# Mutating a helical minibinder against a bacterial ferredoxin

A glutamate set within a run of acidic residues lay at the heart of the binding site on this bacterial ferredoxin, where both helices of a 69-residue minibinder met it. All structures and binding effects described here were computed, and only experiments could confirm them.

Target sequence: MTVSTKKKDSEKTFQVKVIEHQNPNNPKVLSVLEGTTILEAMQENAIHLQHNCGGVCACSTCHVIIKEGMENLPEMTDEEEEQLDEAVGLTLTSRLGCQCKIYGDITVVIPDQSIYLGH

Starting binder: QKRLSKKEYKALKRRMRKIFKPIIRRIARENGINYSSYLSLSKEERKFYNKLQQIARLFIRLFLQKFLQ

Predicted complex (target, then binder):
């Protein structure tokens, strides 16, 4: 049995501190339901995060950098790691925002997305 | 200057990751982390395991850097 038992409708929330490339000195703090992905959190809060493949782990444009709370995200799969290798500006704490369900507080940096051309 | 095709580069990177995976698991075990699943680890154990994976990724990236086009 491989069905997830995530409780997306639970009232448990976490703080997501977002640092944007174009406005690094004015971070945003979001309240996000447990199990929400980083991509979903950005969309729900009107923060732009590129996702050329629609969030299905087929591109690297939803690249984010985790400054704190990597332990609160799922283990990176081999699929995510392979797609992430294509990201420009890859760091040791980079993840794909569509693959990162949130299970605790995190601090995330959205890098310069203008560097993503064609796919 | 070109040393490997894009396909060959990706295949080599994949192979190196497969080599490092059991090494990371062994190091984790030697540090008291009995890894059966990532979700079963404490937050401190996950932090340590993540650091091991980050170090391995850095090593692979630096090693393969000389083959980039």
């Amino acid at each position: 049995m491989t069905v997830s038992t995530k409780k997306k409708d639970s009232e448990k929330t976490f703080q997501v501190k977002v640092i944007e490339h174009q406005n690094p000195n004015n971070p945003k703090v979001l309240s996000v339901l447990e199990g929400t992905t980083i991509l979903e959190a950005m969309q729900e809060n009107a923060i732009h995060l590129q996702h050329n493949c629609g969030g299905v782990c087929a591109c690297s444009t939803c690249h984010v950098i985790i400054k704190e709370g990597m332990e609160n995200l799922p283990e990176m799969t081999d699929e995510e790691e392979e797609q992430l290798d294509e990201a420009v500006g890859l760091t040791l704490t980079s993840r794909l925002g569509c693959q990162c369900k949130i299970y605790g507080d995190i601090t995330v940096v959205i890098p310069d997305q203008s560097i993503y051309l064609g796919h | 200057q070109k040393r490997l095709s894009k396909k060959e580069y990706k295949a080599l990177k994949r192979r190196m990751r497969k080599i490092f995976k059991p090494i990371i698991r062994r190091i984790a075990r030697e540090n008291g982390i009995n890894y059966s699943s990532y979700l079963s680890l404490s937050k401190e154990e996950r932090k340590f395991y993540n650091k091991l994976q980050q170090i391995a990724r850095l090593f692979i990236r630096l090693f393969l850097q000389k083959f980039l086009q």

That glutamate, target E81, shared a helical face with D78, E82, D85 and E86, opposite the lysines and arginines of binder helix 1. The binder's loop lay against target P74 and E75, while helix 2 reached from target E71 to L92. Each candidate was built from, and compared with, the baseline, meaning the best design so far.

## L39M/S40G

L39M/S40G improved predicted binding and became the baseline. Neither original loop residue had held a steady contact. M39 now packed on target Y103, plausibly because its longer, flexible side chain could reach the ring. G40 made no steady contact, and binder R57 stopped packing on target E81. The two mutations were not tested separately.

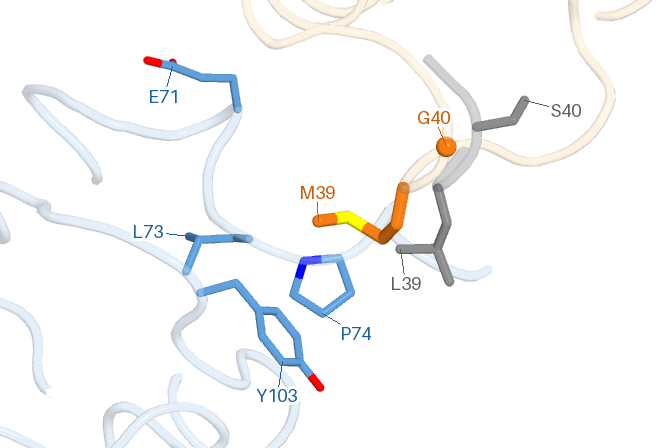
L39M/S40G near target E71, L73, P74 and Y103, with old side chains gray, new ones orange and target residues blue. These views use one predicted model apiece and draw its polar contacts as dashes; some don't hold up in repeat predictions, and the text doesn't count them.

## R17P/R46N

Predicted binding fell sharply with R17P/R46N, and no reliable binding arrangement emerged. R17 had formed salt bridges with target E81 and D85, while R46 had hydrogen-bonded to the backbone of target E71. Both positive charges were removed, and proline may also have disrupted helix 1.

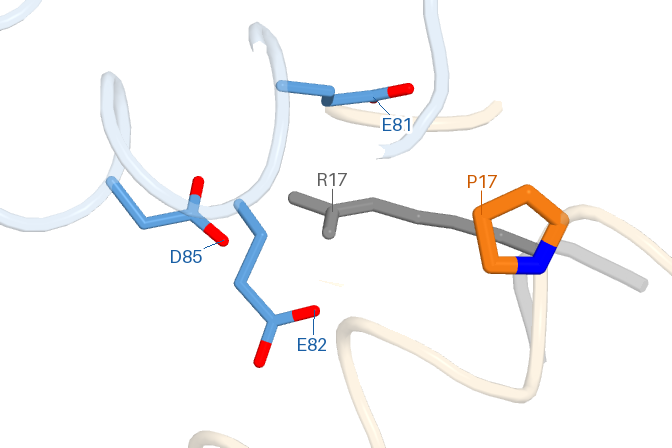
R17P, overlaid on the earlier design's pose, near target E81, E82 and D85.

## M39V/K43G/Q54R

M39V/K43G/Q54R reduced predicted binding. The shorter V39 lost the contact with target Y103, and G43 only grazed target E71, against which the lysine had packed. In helix 2, R54 kept the packing on target L92 and added T93, apparently too little to compensate.

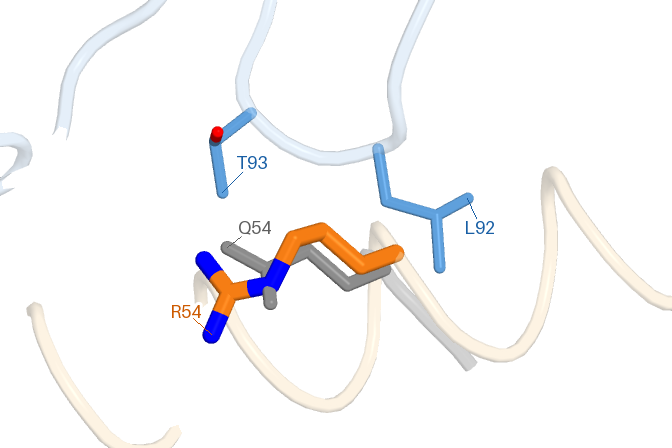
Q54R beside target L92 and T93.

## K13S/Y49E/R57W

With K13S/Y49E/R57W, predicted binding was greatly reduced and the binder's placement became uncertain. K13 had paired with target D85, and R57 with E81 while packing on M76. Y49 had only brushed target E75. Removing positive charges and adding a negative one probably suited this acidic surface poorly, though tryptophan's bulk may also have mattered.

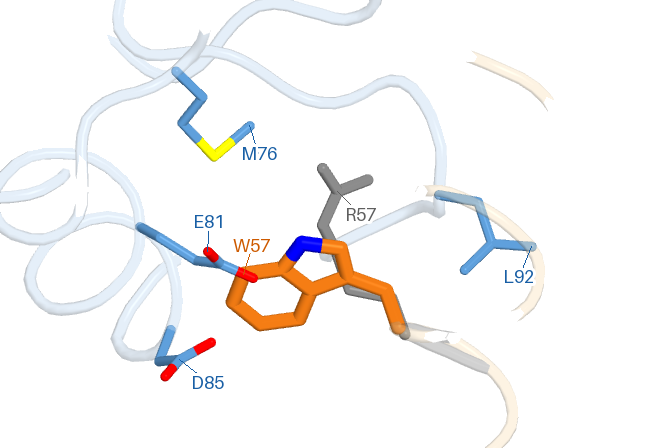
R57W, superimposed on the earlier pose, with target M76, E81, D85 and L92.

## K43R/R46Y/N50S

K43R/R46Y/N50S caused a large drop in predicted binding, leaving no dependable model of the complex. All three helix 2 positions had faced target E71: K43 and R46 packed on it, and N50 lay at the edge of contact. Tyrosine may have been unable to reproduce R46's backbone hydrogen bond, but no single cause was isolated.

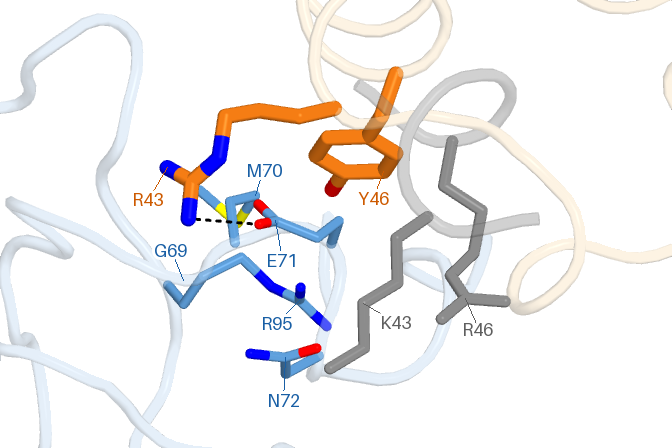
R46Y and K43R near target M70, E71, N72 and R95.

## K10Q/R17E/Q54M

Predicted binding was reduced by K10Q/R17E/Q54M. Neutral Q10 gave up the salt bridge to target E86, and M54 made only slight contact with target L92 and T93. E17 placed a negative charge beside target E81, likely turning an attraction into a repulsion.

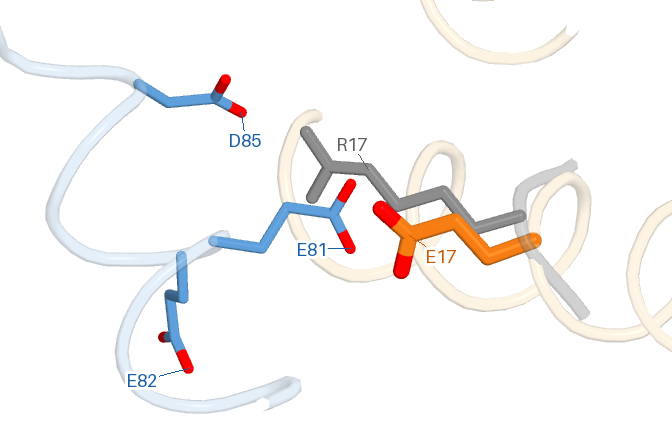
R17E facing target E81, E82 and D85.

## Y38R/L58A

Y38R/L58A lowered predicted binding. R38 kept the tyrosine's packing on target P74 and E75, added L73, and hydrogen-bonded to the backbone of M70 and L73. A58 still packed on target L92. The contacts did not explain the decline, although both the aromatic ring and some hydrophobic bulk were gone.

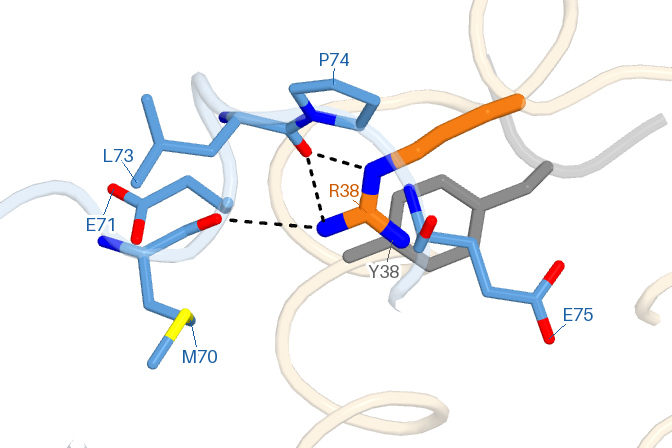
Y38R against target M70, L73, P74 and E75.

## Q54A/L58V

For Q54A/L58V, predicted binding was reduced. Both original helix 2 residues had packed on target L92. V58 still did, but A54 scarcely reached it, suggesting that smaller side chains covered this hydrophobic spot less well.

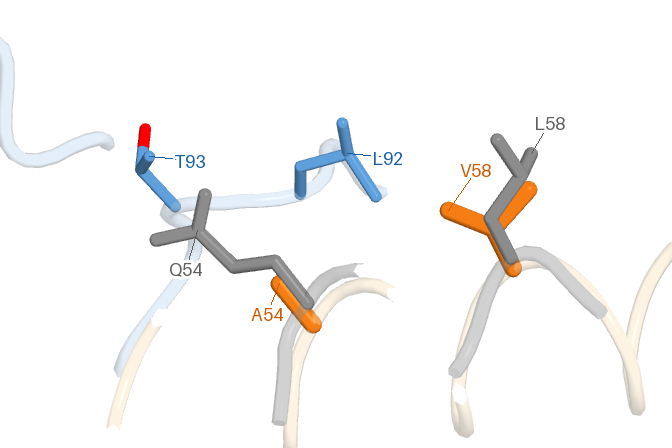
L58V and Q54A opposite target L92 and T93.

## K10Q/Y38K

K10Q/Y38K reduced predicted binding steeply, and the binder could not be placed with confidence. The mutations removed the charge that had paired with target E86 and the ring that had rested on target P74 and E75. Extra positive charge in the loop was apparently no substitute.

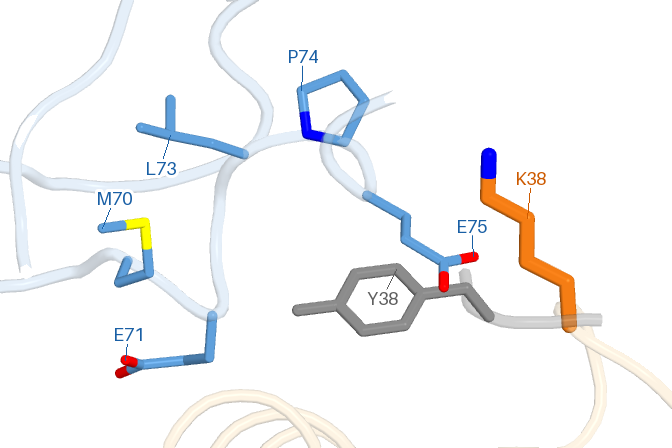
Y38K, laid over the earlier pose, near target M70, L73, P74 and E75.

## K6R/A56R

Predicted binding improved with K6R/A56R, which was carried forward. Neither position had a steady contact in the baseline, though K6 had reached target E86 in the starting design. R6 now formed a salt bridge with E86, and R56 in helix 2 with target E81, so added reach and charge probably helped.

Other binder contacts shifted too. R17 traded its salt bridges with target E81 and D85 for one with D78, R57 lost its bridge to E81, and Y49 gained packing on E75.

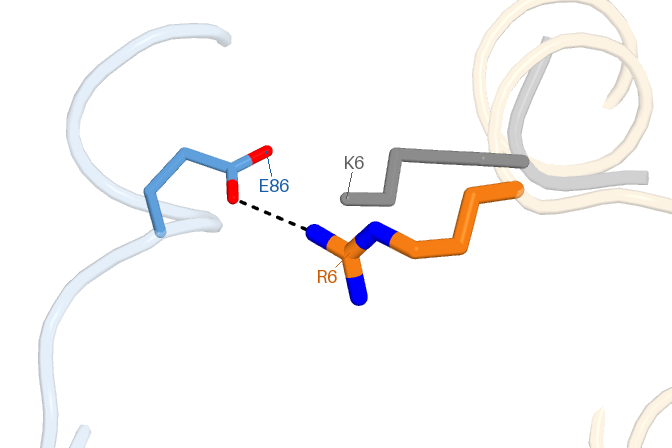
K6R beside target E86.

## K21R/Q65A

K21R/Q65A left predicted binding essentially unchanged, and the baseline stayed. R21 paired with target D78 just as the lysine had, while binder R17 stopped packing on D78. Position 65 had no steady contact before or after.

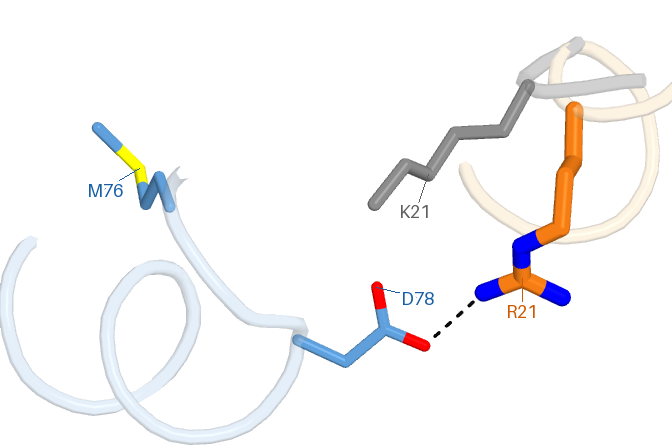
K21R near target M76 and D78.

## K7A/Q65A

Predicted binding was about the same after K7A/Q65A, which was not kept. Neither position engaged the target steadily in either form, so trimming them probably cost little. Binder R14 gained packing on target E82 without an evident benefit.

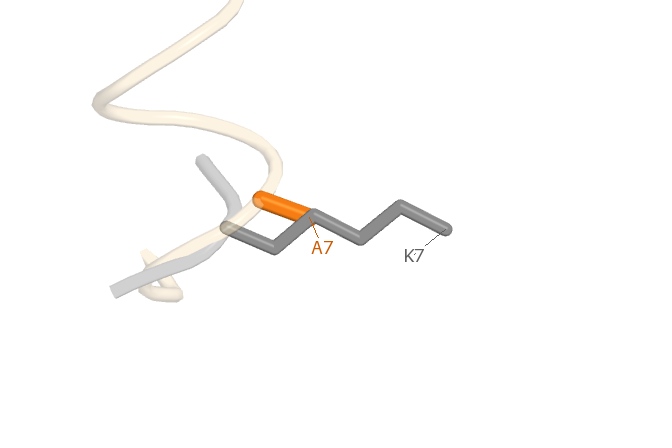
K7A, with no target residue near enough to draw.

## K13A/K21R/A28L

K13A/K21R/A28L improved predicted binding and replaced the baseline. In helix 1, A13 gave up the lysine's packing and salt bridge with target D85, R21 kept the bridge to D78, and L28 made no steady contact.

The new contacts appeared elsewhere: binder R14 packed on target E82, R17 regained its bridge to E81, and Y38 hydrogen-bonded to the backbone of L73. The binder may have settled differently, but no single mutation could be credited.

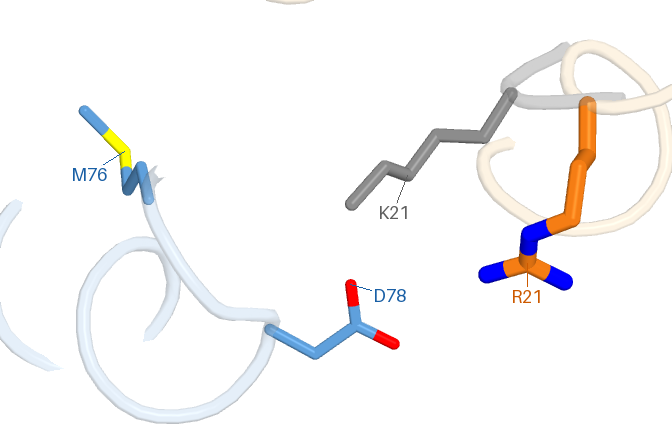
K21R alongside target M76 and D78.

## R17Y/M39T

With R17Y/M39T, predicted binding was reduced. Y17 packed on and hydrogen-bonded to target D78, but lacked the charge that had linked R17 to D78, E81 and E82. T39, like valine earlier, lost target Y103. Binder Q54 regained packing on target L92, seemingly a poor exchange.

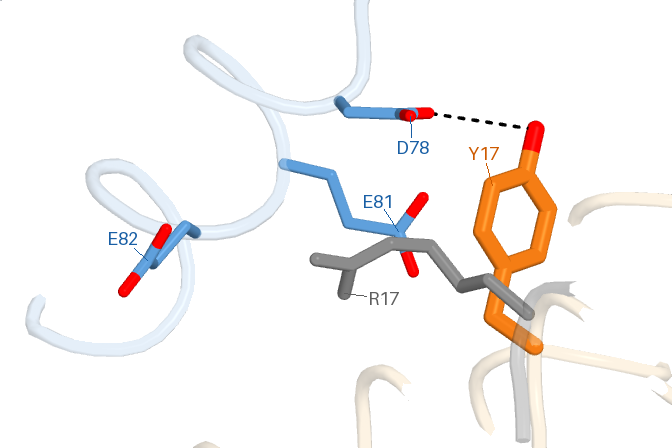
R17Y facing target D78, E81 and E82.

## R17H/L58M/R61Y

R17H/L58M/R61Y weakened predicted binding. H17 offered only a hydrogen bond to target D78. In helix 2, Y61 kept the packing on target L90 but replaced a salt bridge to D85 with a hydrogen bond and packing, while M58 still rested on L92. Binder R57 regained its bridge to target E81, and R14 lost packing on E82. Neutral hydrogen bonds appeared to be weaker replacements for charge pairs here.

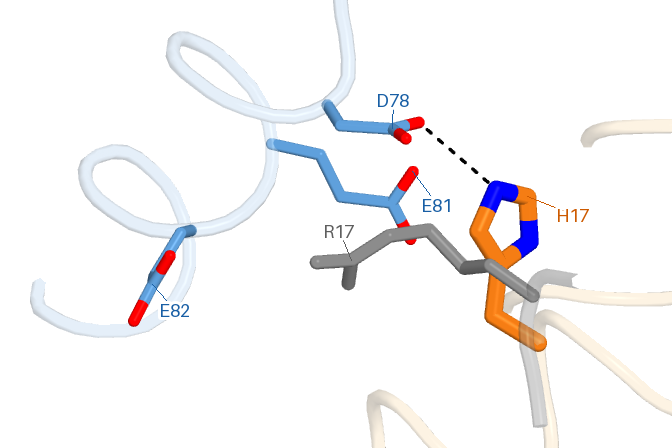
R17H near target D78, E81 and E82.

## R14Q/R57Q

Predicted binding held about level with R14Q/R57Q, and the baseline was retained. Q14 lost the packing and salt bridge with target E82, while Q57 packed on E81 but no longer on M76. The contacts alone did not explain this tolerance, though binder R17 and R56 may have served those glutamates well enough.

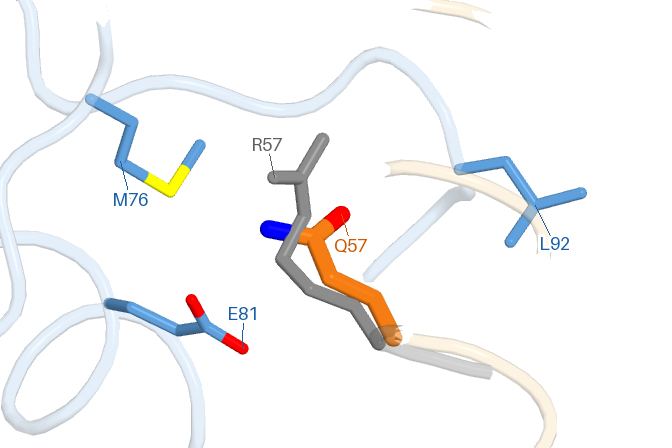
R57Q beside target M76, E81 and L92.

## The resulting design

The best design carried K6R/K13A/K21R/A28L/L39M/S40G/A56R. Its predicted binding was greatly improved over the start, with a confidently modelled interface.

Final binder: QKRLSRKEYKALARRMRKIFRPIIRRILRENGINYSSYMGLSKEERKFYNKLQQIRRLFIRLFLQKFLQ

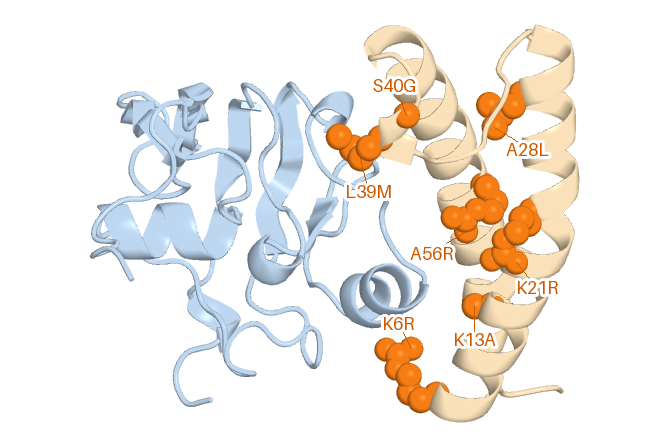
The whole final complex, with the target pale blue, the binder pale orange and side chains differing from the start as orange spheres.

## What this target wanted from a binder

The predictions favored long, positive side chains along the target's acidic helix: binder K10 at E86, R17 among D78, E81 and E82, lysine or arginine 21 at D78, R56 at E81, and R61 at D85. Every candidate that replaced R17 fared worse, though each carried other mutations. Not every charge was needed, since K13, R14 and R57 could be replaced in some combinations.

Beyond that helix, the models favored binder Y38 on target P74 and E75, M39 on Y103, K43 and R46 at E71, and a full-sized hydrophobic residue such as L58 on L92. They argued against acidic residues facing the acidic patch, proline within helix 1, swapping Y38 for a basic residue, and shortening the side chains that reached target Y103, E71 and L92.